# Tuning a nanobody against a VapC toxin

The target is a VapC family toxin from a type II toxin-antitoxin system of Hydrogenophaga sp.

Target sequence: MITHLLDTNIISYALRPQNQRLAHRLHAAMVDEYVGISVITRAEIRAGQCRMEAQDKRRGAIDQMLDALPTLVWTTQAADLYGEAHTLLMNKGQPIGSLDVQIAVHAMAENLVLVTHNTRHFERIPGLKLEDWMV

Starting nanobody: QVQLQESGGGLVQAGGSLRLSCAASGSTSSIRIWGWYRQAPGKEREFVAGIFSDGYTVYADSVKGRFTISRDNDTVYLQMNSLKPEDTAVYYCAARAKNTVDPGRRHRYWGQGTQVTVSS

The predicted pose of the binder on its target:
Amino acid sequence: MITHLLDTNIISYALRPQNQRLAHRLHAAMVDEYVGISVITRAEIRAGQCRMEAQDKRRGAIDQMLDALPTLVWTTQAADLYGEAHTLLMNKGQPIGSLDVQIAVHAMAENLVLVTHNTRHFERIPGLKLEDWMV
Amino acid sequence: QVQLQESGGGLVQAGGSLRLSCAASGSTSSIRIWGWYRQAPGKEREFVAGIFSDGYTVYADSVKGRFTISRDNDTVYLQMNSLKPEDTAVYYCAARAKNTVDPGRRHRYWGQGTQVTVSS
């Protein structure tokens, strides 16, 4: 059962050769089948892949990663939570990017822990459970 | 769809070795993660070892250094060395096909299992 949702940056960091501990933790979590990504995160990763040159070795690595990760579709429940979270952040003068809010409320709607290194960013959203796998 | 058949189980003395095989047939080009799991009587099934299609391997702490997972095309192997009585279990091969957003499509498959018994 999926319990954790990975943000875009965690995927990117796991593909870098210097982040071997993160890469191992992610592969172990994928084998234990408790991690997935939002379709929003998948879209961001594909956009980044499309900007890479055809011979870039990272293109194949991204294909393998996305093939092995469950992708969760965004829901009407997430959409309703988005309205609340977006309005709250705007009223406090603490906006965060629209795609990040969409990922955050996706995790909240599905009662998942969001895995991110950008905890300062996401902690602005009340009720969001966070883990940082870079520490 | 994918069918998995384990072989290579049996009775072995503590300290001994066994090699398990798992042959896959059917839609095997879609498989992205192969795994071995085990279940002792009265216990929950537990992960043993896994191999990704790009060759990345993962091991449970309890078997690291003693077991080696490998793959040759549609056959996955588990070489088990320095076996201990606590390794006694039914061993299951598992395969996970590439994920799609198609909710009706099965993407995880299991073999029927093969018994491994390690006597002291």

The site spans two helical stretches of the target, Q20 to V31 and Q64 to A68, plus loop residues E33, L69 and P70. Numbering runs sequentially along each chain, with no antibody scheme. All structures and binding outcomes here are computed predictions, not measurements.

At the start, the nanobody's CDR2 residues F52, Y56 and V58 cover the first helix, and framework F47 meets target V31. Its R32 forms a salt bridge with target D67, while R96 and R108 pair with target E33. Each round tries one swap on the running best.

## Round 1: Y56W

How does predicted binding shift, if at all, with Y56W?

Result: It doesn't shift appreciably.

Binder Y56 lies against target H24 and H27 and hydrogen bonds to the H24 backbone. Tryptophan gives up that bond but extends to target Q20 and A23, while binder R96 gains a bond to the target's V31 backbone. Broader ring contact may offset the loss. Tyrosine stays.

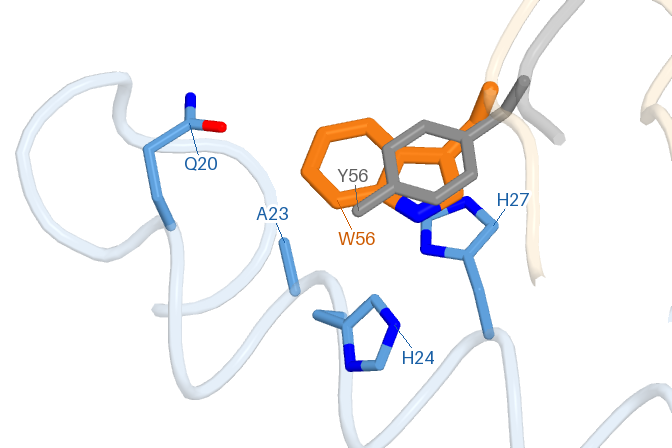
Y56W beside target Q20, A23, H24 and H27, with the old side chain in gray, the new one in orange and target residues in blue. The close-ups each come from a single predicted structure, whose polar contacts are dashed; only those that persist from model to model count as bonds in the text.

## Round 2: Y56R

Is the Y56R variant predicted to be a poorer binder than the running best?

Result: Yes, a far poorer one.

With arginine replacing the ring at target H24 and H27, the model finds no reliable arrangement for the complex. There are no new contacts to interpret, but a flexible, charged chain is plausibly a poor substitute for a flat aromatic face. The swap is dropped.

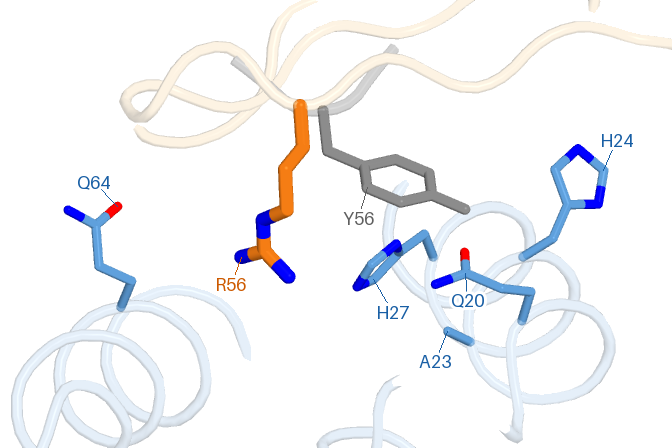
Y56R with target Q20, A23, H24, H27 and Q64.

## Round 3: N99F

Does the N99F variant still hold onto the target as well in the model?

Result: Yes, and even better.

In CDR3, binder N99 touches target L69 and P70 and hydrogen bonds to the A68 backbone. Phenylalanine trades that bond for nonpolar contact with A68, keeping L69, P70 and the backbone-to-backbone bond with target D67. Binder R96 also picks up target V31. A hydrophobic ring likely suits this nonpolar patch better than an amide does. N99F joins the running best.

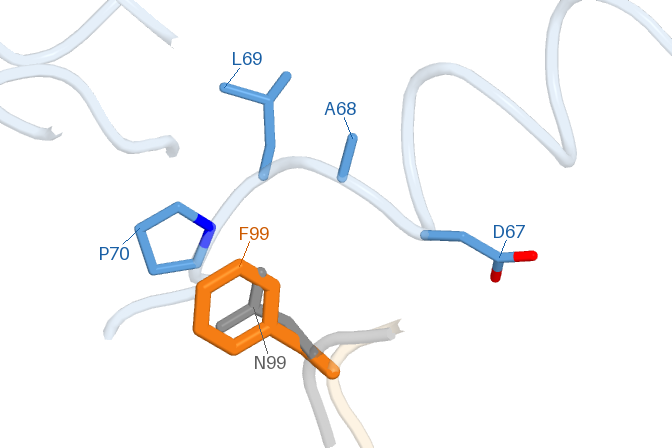
N99F with target D67, A68, L69 and P70.

## Round 4: F52M

Would the predictions prefer F52M over the running best for engaging the target?

Result: No, the running best is expected to bind far better.

Methionine reaches the same target residues as the CDR2 phenylalanine: H27, M30 and V31. Around it, contacts reshuffle. Binder R96 leaves target V31 for the A68 backbone, F99 loses A68, and binder I33 gains V31. A rigid ring may brace this area in a way a flexible chain cannot. F52 stays.

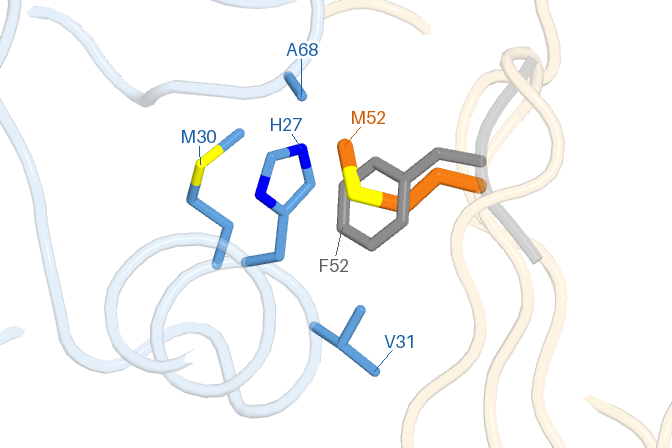
F52M with target H27, M30, V31 and A68.

## Round 5: R32W

Where does R32W stand relative to the running best in predicted binding?

Result: Far behind.

Binder R32, in CDR1, forms a salt bridge with target D67. Tryptophan abandons D67 and settles against target M30 and A68. The new hydrophobic contact apparently cannot pay for the lost charge pair, and arginine is kept.

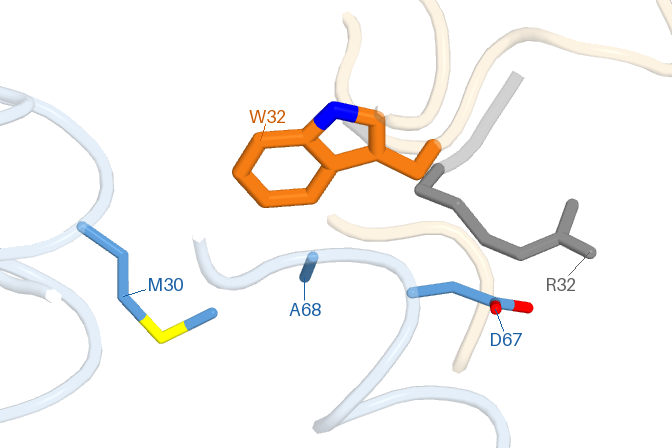
R32W with target M30, D67 and A68.

## Round 6: Y56R

With F99 now in place, which way does Y56R move predicted binding?

Result: It shifts sharply downward.

Here tyrosine covers target A23, H24 and H27 and bonds to the H24 backbone. Arginine retains only H27. The shrunken footprint supports the idea that this face of the helix wants a ring, so Y56 remains.

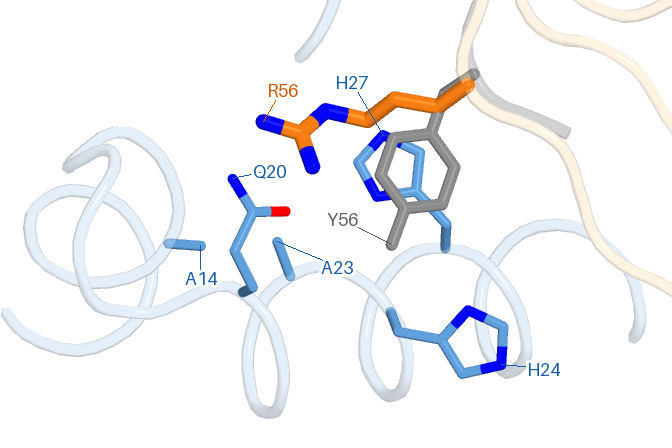
Y56R with target A14, Q20, A23, H24 and H27.

## Round 7: R32H

Is R32H expected to be a poorer binder than the running best?

Result: Yes, a poorer binder.

Histidine still touches target D67 and adds A68, but the salt bridge is gone. Binder S53 also loses its hydrogen bond to target Q64, though F52 gains contact with A68 and D54 with Q64. Histidine is short and mostly neutral, so this result, like R32W, suggests that charge matters here. R32 stays.

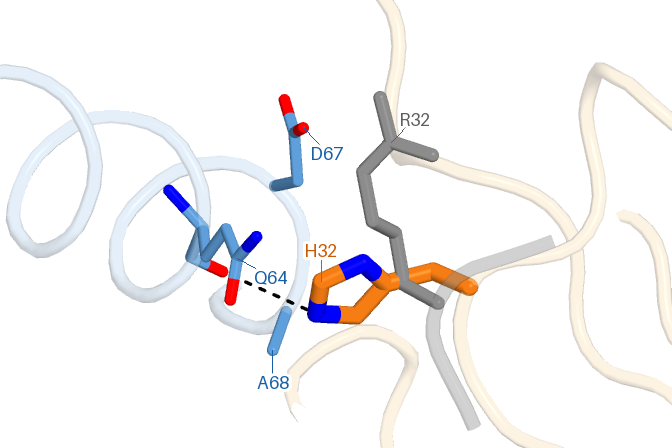
R32H with target Q64, D67 and A68.

## Round 8: D54Y

Does the modelled D54Y variant hold onto the target as well as before?

Result: No, it holds on much less well.

Binder D54, in CDR2, only grazes target Q64. Tyrosine reaches target A61 and M65, with a backbone hydrogen bond to Q64, but the nanobody repositions. Binder I33 moves onto the first helix, F47 and F52 lose target V31, and Y56 loses its bond to H24. The local gain seems to cost more valuable contacts elsewhere, and the swap is discarded.

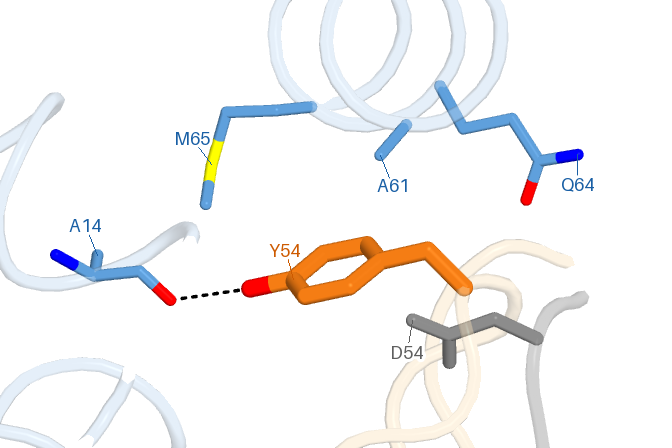
D54Y with target A14, A61, Q64 and M65.

## Round 9: H107K

Would H107K be preferred over the running best for engaging the target?

Result: No, the running best is predicted to bind much better.

Binder H107, in CDR3, just brushes target E33. Lysine could in principle pair with that acid, yet it makes no lasting contact with the target. Binder F99 meanwhile loses target A68 and gains T71. These small changes don't explain so large a drop. H107 is retained.

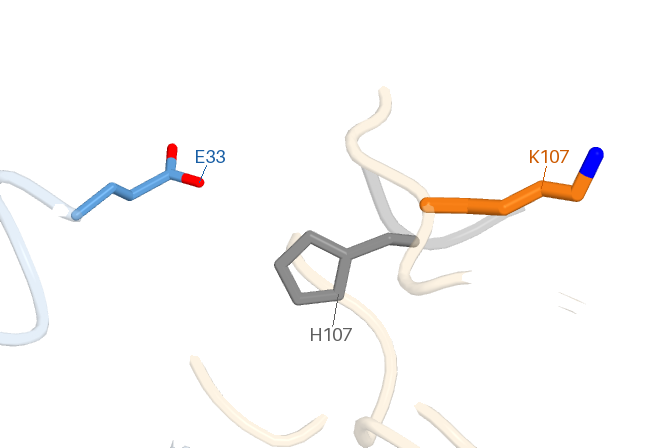
H107K with target E33.

## Round 10: D54E

Where do the predictions place D54E against the running best?

Result: Well behind, by a large margin.

Glutamate keeps the charge and adds one methylene, but has no consistent target contact, and the nanobody sits differently. Binder F47 and F52 come off target V31, and F52 also loses M30. Binder I33 moves onto target H27 and M30, and R32 meets Q64. Charge alone is evidently not enough, so D54 stays.

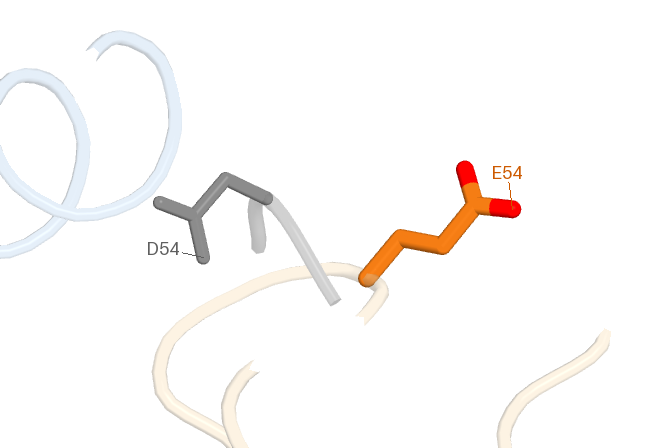
D54E, with the old binder laid onto the new pose and no target residue close enough to draw.

## Round 11: Y56F

Does Y56F shift predicted binding in either direction?

Result: No, it stays about the same.

Removing the hydroxyl removes the hydrogen bond to the target's H24 backbone, but the ring still rests on A23, H24 and H27. Taken with the tryptophan and arginine results, this suggests the aromatic surface does the work and the bond is dispensable. The running best keeps tyrosine.

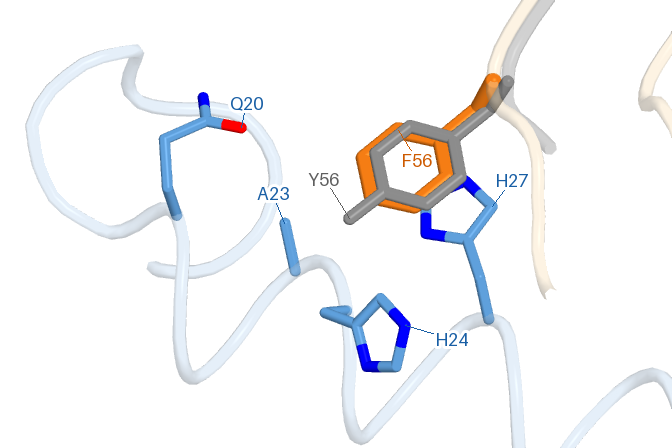
Y56F with target Q20, A23, H24 and H27.

## Round 12: I33L

Is I33L a poorer binder than the running best in the model?

Result: No, it is a better one.

Binder I33, in CDR1, makes only glancing contact with target A68. Leucine sits against target V31, and binder F52 gains contact with A68. Moving the side chain's branch one carbon outward probably lets this hydrophobic cluster fit more snugly. I33L joins N99F in the running best.

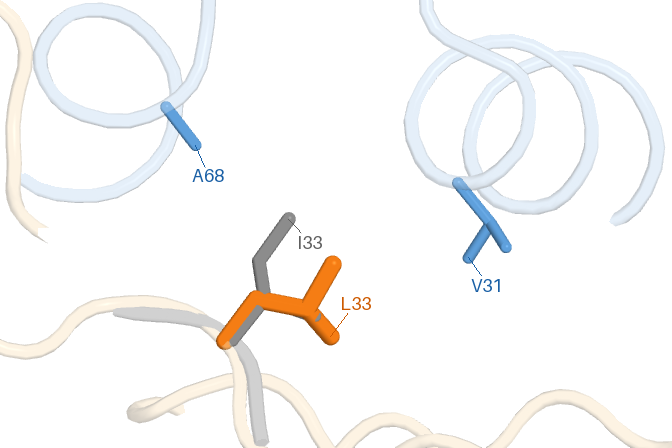
I33L with target V31 and A68.

## Round 13: F52S

Is the F52S variant expected to keep its hold on the target?

Result: No, it holds on far less well.

Binder F52 now spans both helices, touching target H27, M30, V31 and A68. With serine, the model cannot settle on a trustworthy complex. A small polar side chain presumably leaves that surface uncovered. The swap is set aside.

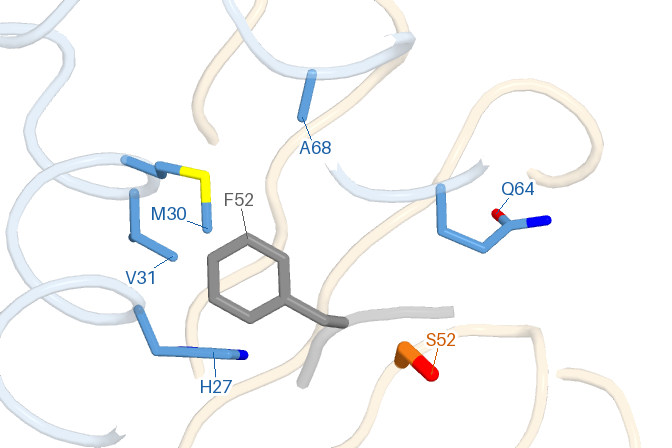
F52S with target H27, M30, V31, Q64 and A68.

## Round 14: F52L

Would the model favor F52L over the running best?

Result: No, the running best is predicted to bind far better.

Leucine keeps target H27 but loses M30, V31 and A68, and a new hydrogen bond from binder D54 to H27 does not make up for it. As with methionine, being hydrophobic seems insufficient without the ring's breadth. F52 remains.

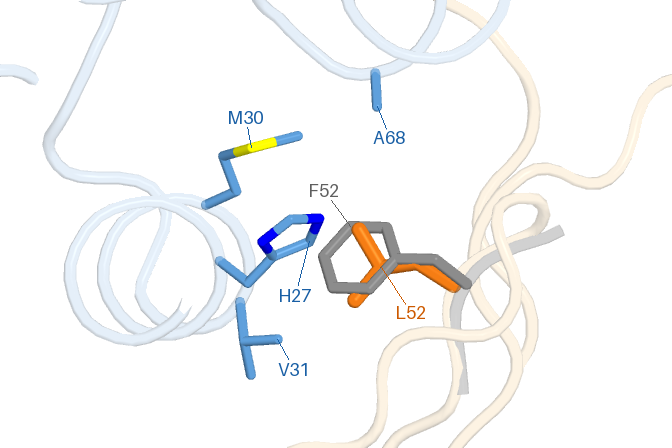
F52L with target H27, M30, V31 and A68.

## Round 15: D54E

With L33 in place, where does D54E stand in predicted binding?

Result: Far behind the running best.

Binder D54 now has a backbone hydrogen bond with target Q64. Glutamate loses it, and the nanobody again reorients. Binder L33 and F47 leave target V31, and F52 leaves M30. New contacts from binder R32 to Q64, L33 to M30 and W34 to H27 apparently fail to compensate. Aspartate is kept.

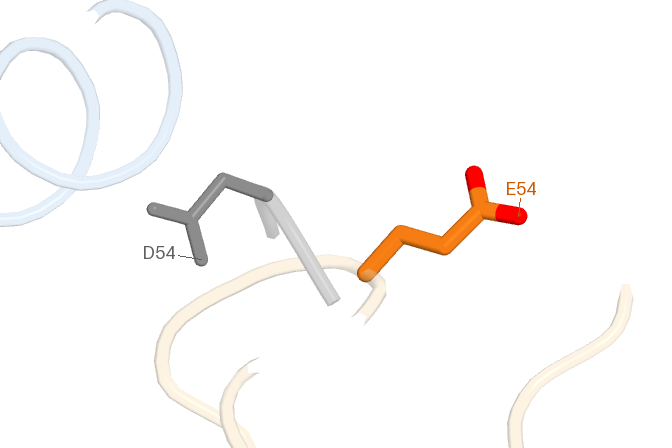
D54E, with the old binder overlaid on the new pose and no target residue within drawing range.

## Round 16: D54Q

How does predicted binding respond to D54Q?

Result: It shifts steeply downward.

Glutamine, a neutral counterpart of glutamate, also loses target Q64 and brings the same rearrangement, with binder L33 and F47 coming off target V31. Acidic, neutral and aromatic replacements have all displaced the nanobody, and all are longer than aspartate. Its compact shape may support the CDR2 loop, though the contacts cannot prove that. D54 stays.

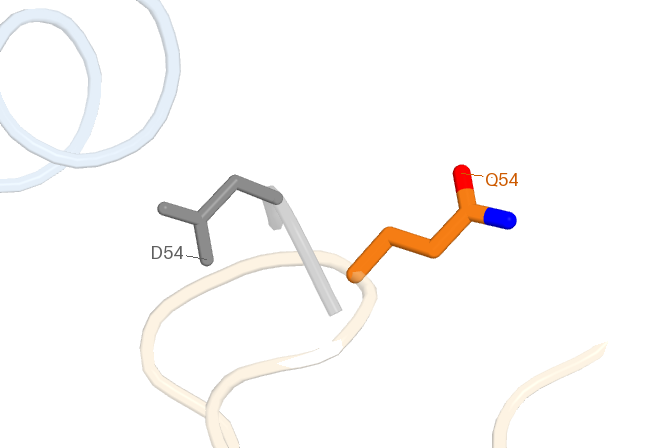
D54Q, with the old binder laid onto the new pose and no target residue near enough to show.

## Round 17: F52Y

Is F52Y predicted to bind more poorly than the running best?

Result: Yes, much more poorly.

Tyrosine keeps target H27, M30 and V31 and adds a hydrogen bond to the H27 backbone. However, it loses A68, and the nanobody's placement changes. Accommodating a hydroxyl in this largely nonpolar spot may force the move. Phenylalanine is retained.

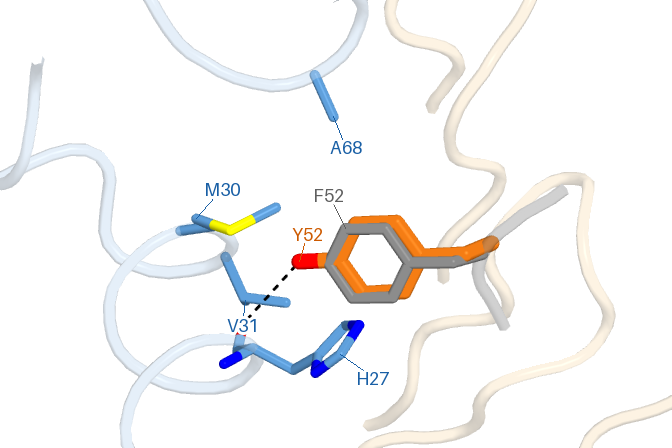
F52Y with target H27, M30, V31 and A68.

## The overall best: I33L/N99F

The best design carries I33L/N99F. It is predicted to bind far better than the starting nanobody, and its interface is modelled with confidence.

Final sequence: QVQLQESGGGLVQAGGSLRLSCAASGSTSSIRLWGWYRQAPGKEREFVAGIFSDGYTVYADSVKGRFTISRDNDTVYLQMNSLKPEDTAVYYCAARAKFTVDPGRRHRYWGQGTQVTVSS

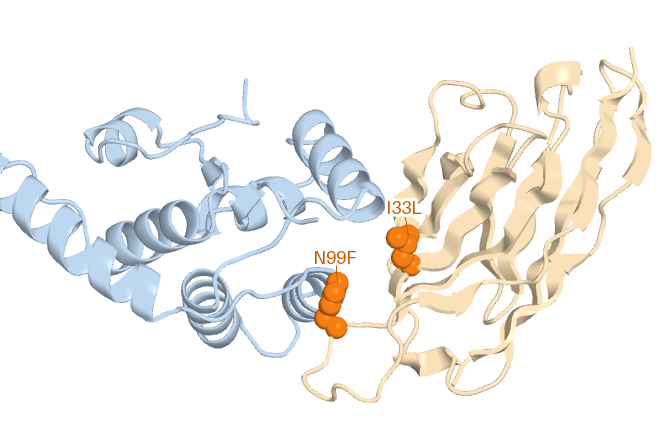
The whole final complex, with the target in pale blue, the binder in pale orange and the I33L/N99F side chains as orange spheres.

## What this target wants

The predictions favor a hydrophobic center around target M30, V31 and A68. Binder position 52 needs phenylalanine, since smaller, more flexible and hydroxyl-bearing replacements all fare far worse. Leucine beats isoleucine at binder 33, joining F47 and V58 on target V31. On either side, the model favors rings: phenylalanine at binder 99 over target A68, L69 and P70, and tyrosine, phenylalanine or tryptophan at binder 56 along target H24 and H27.

Charge pairs flank that center. The predictions favor arginine at binder 32 for target D67. Binder R96 and R108 pair with target E33, although neither was varied. Near target Q64, binder S53 supplies a hydrogen bond and position 54 is best left as a compact aspartate.

The swaps to avoid, by these predictions, are longer side chains at binder 54, arginine at 56, lysine at 107 and any that give up the salt bridge from 32. A new contact is worth little here if it pulls the nanobody off its hydrophobic center.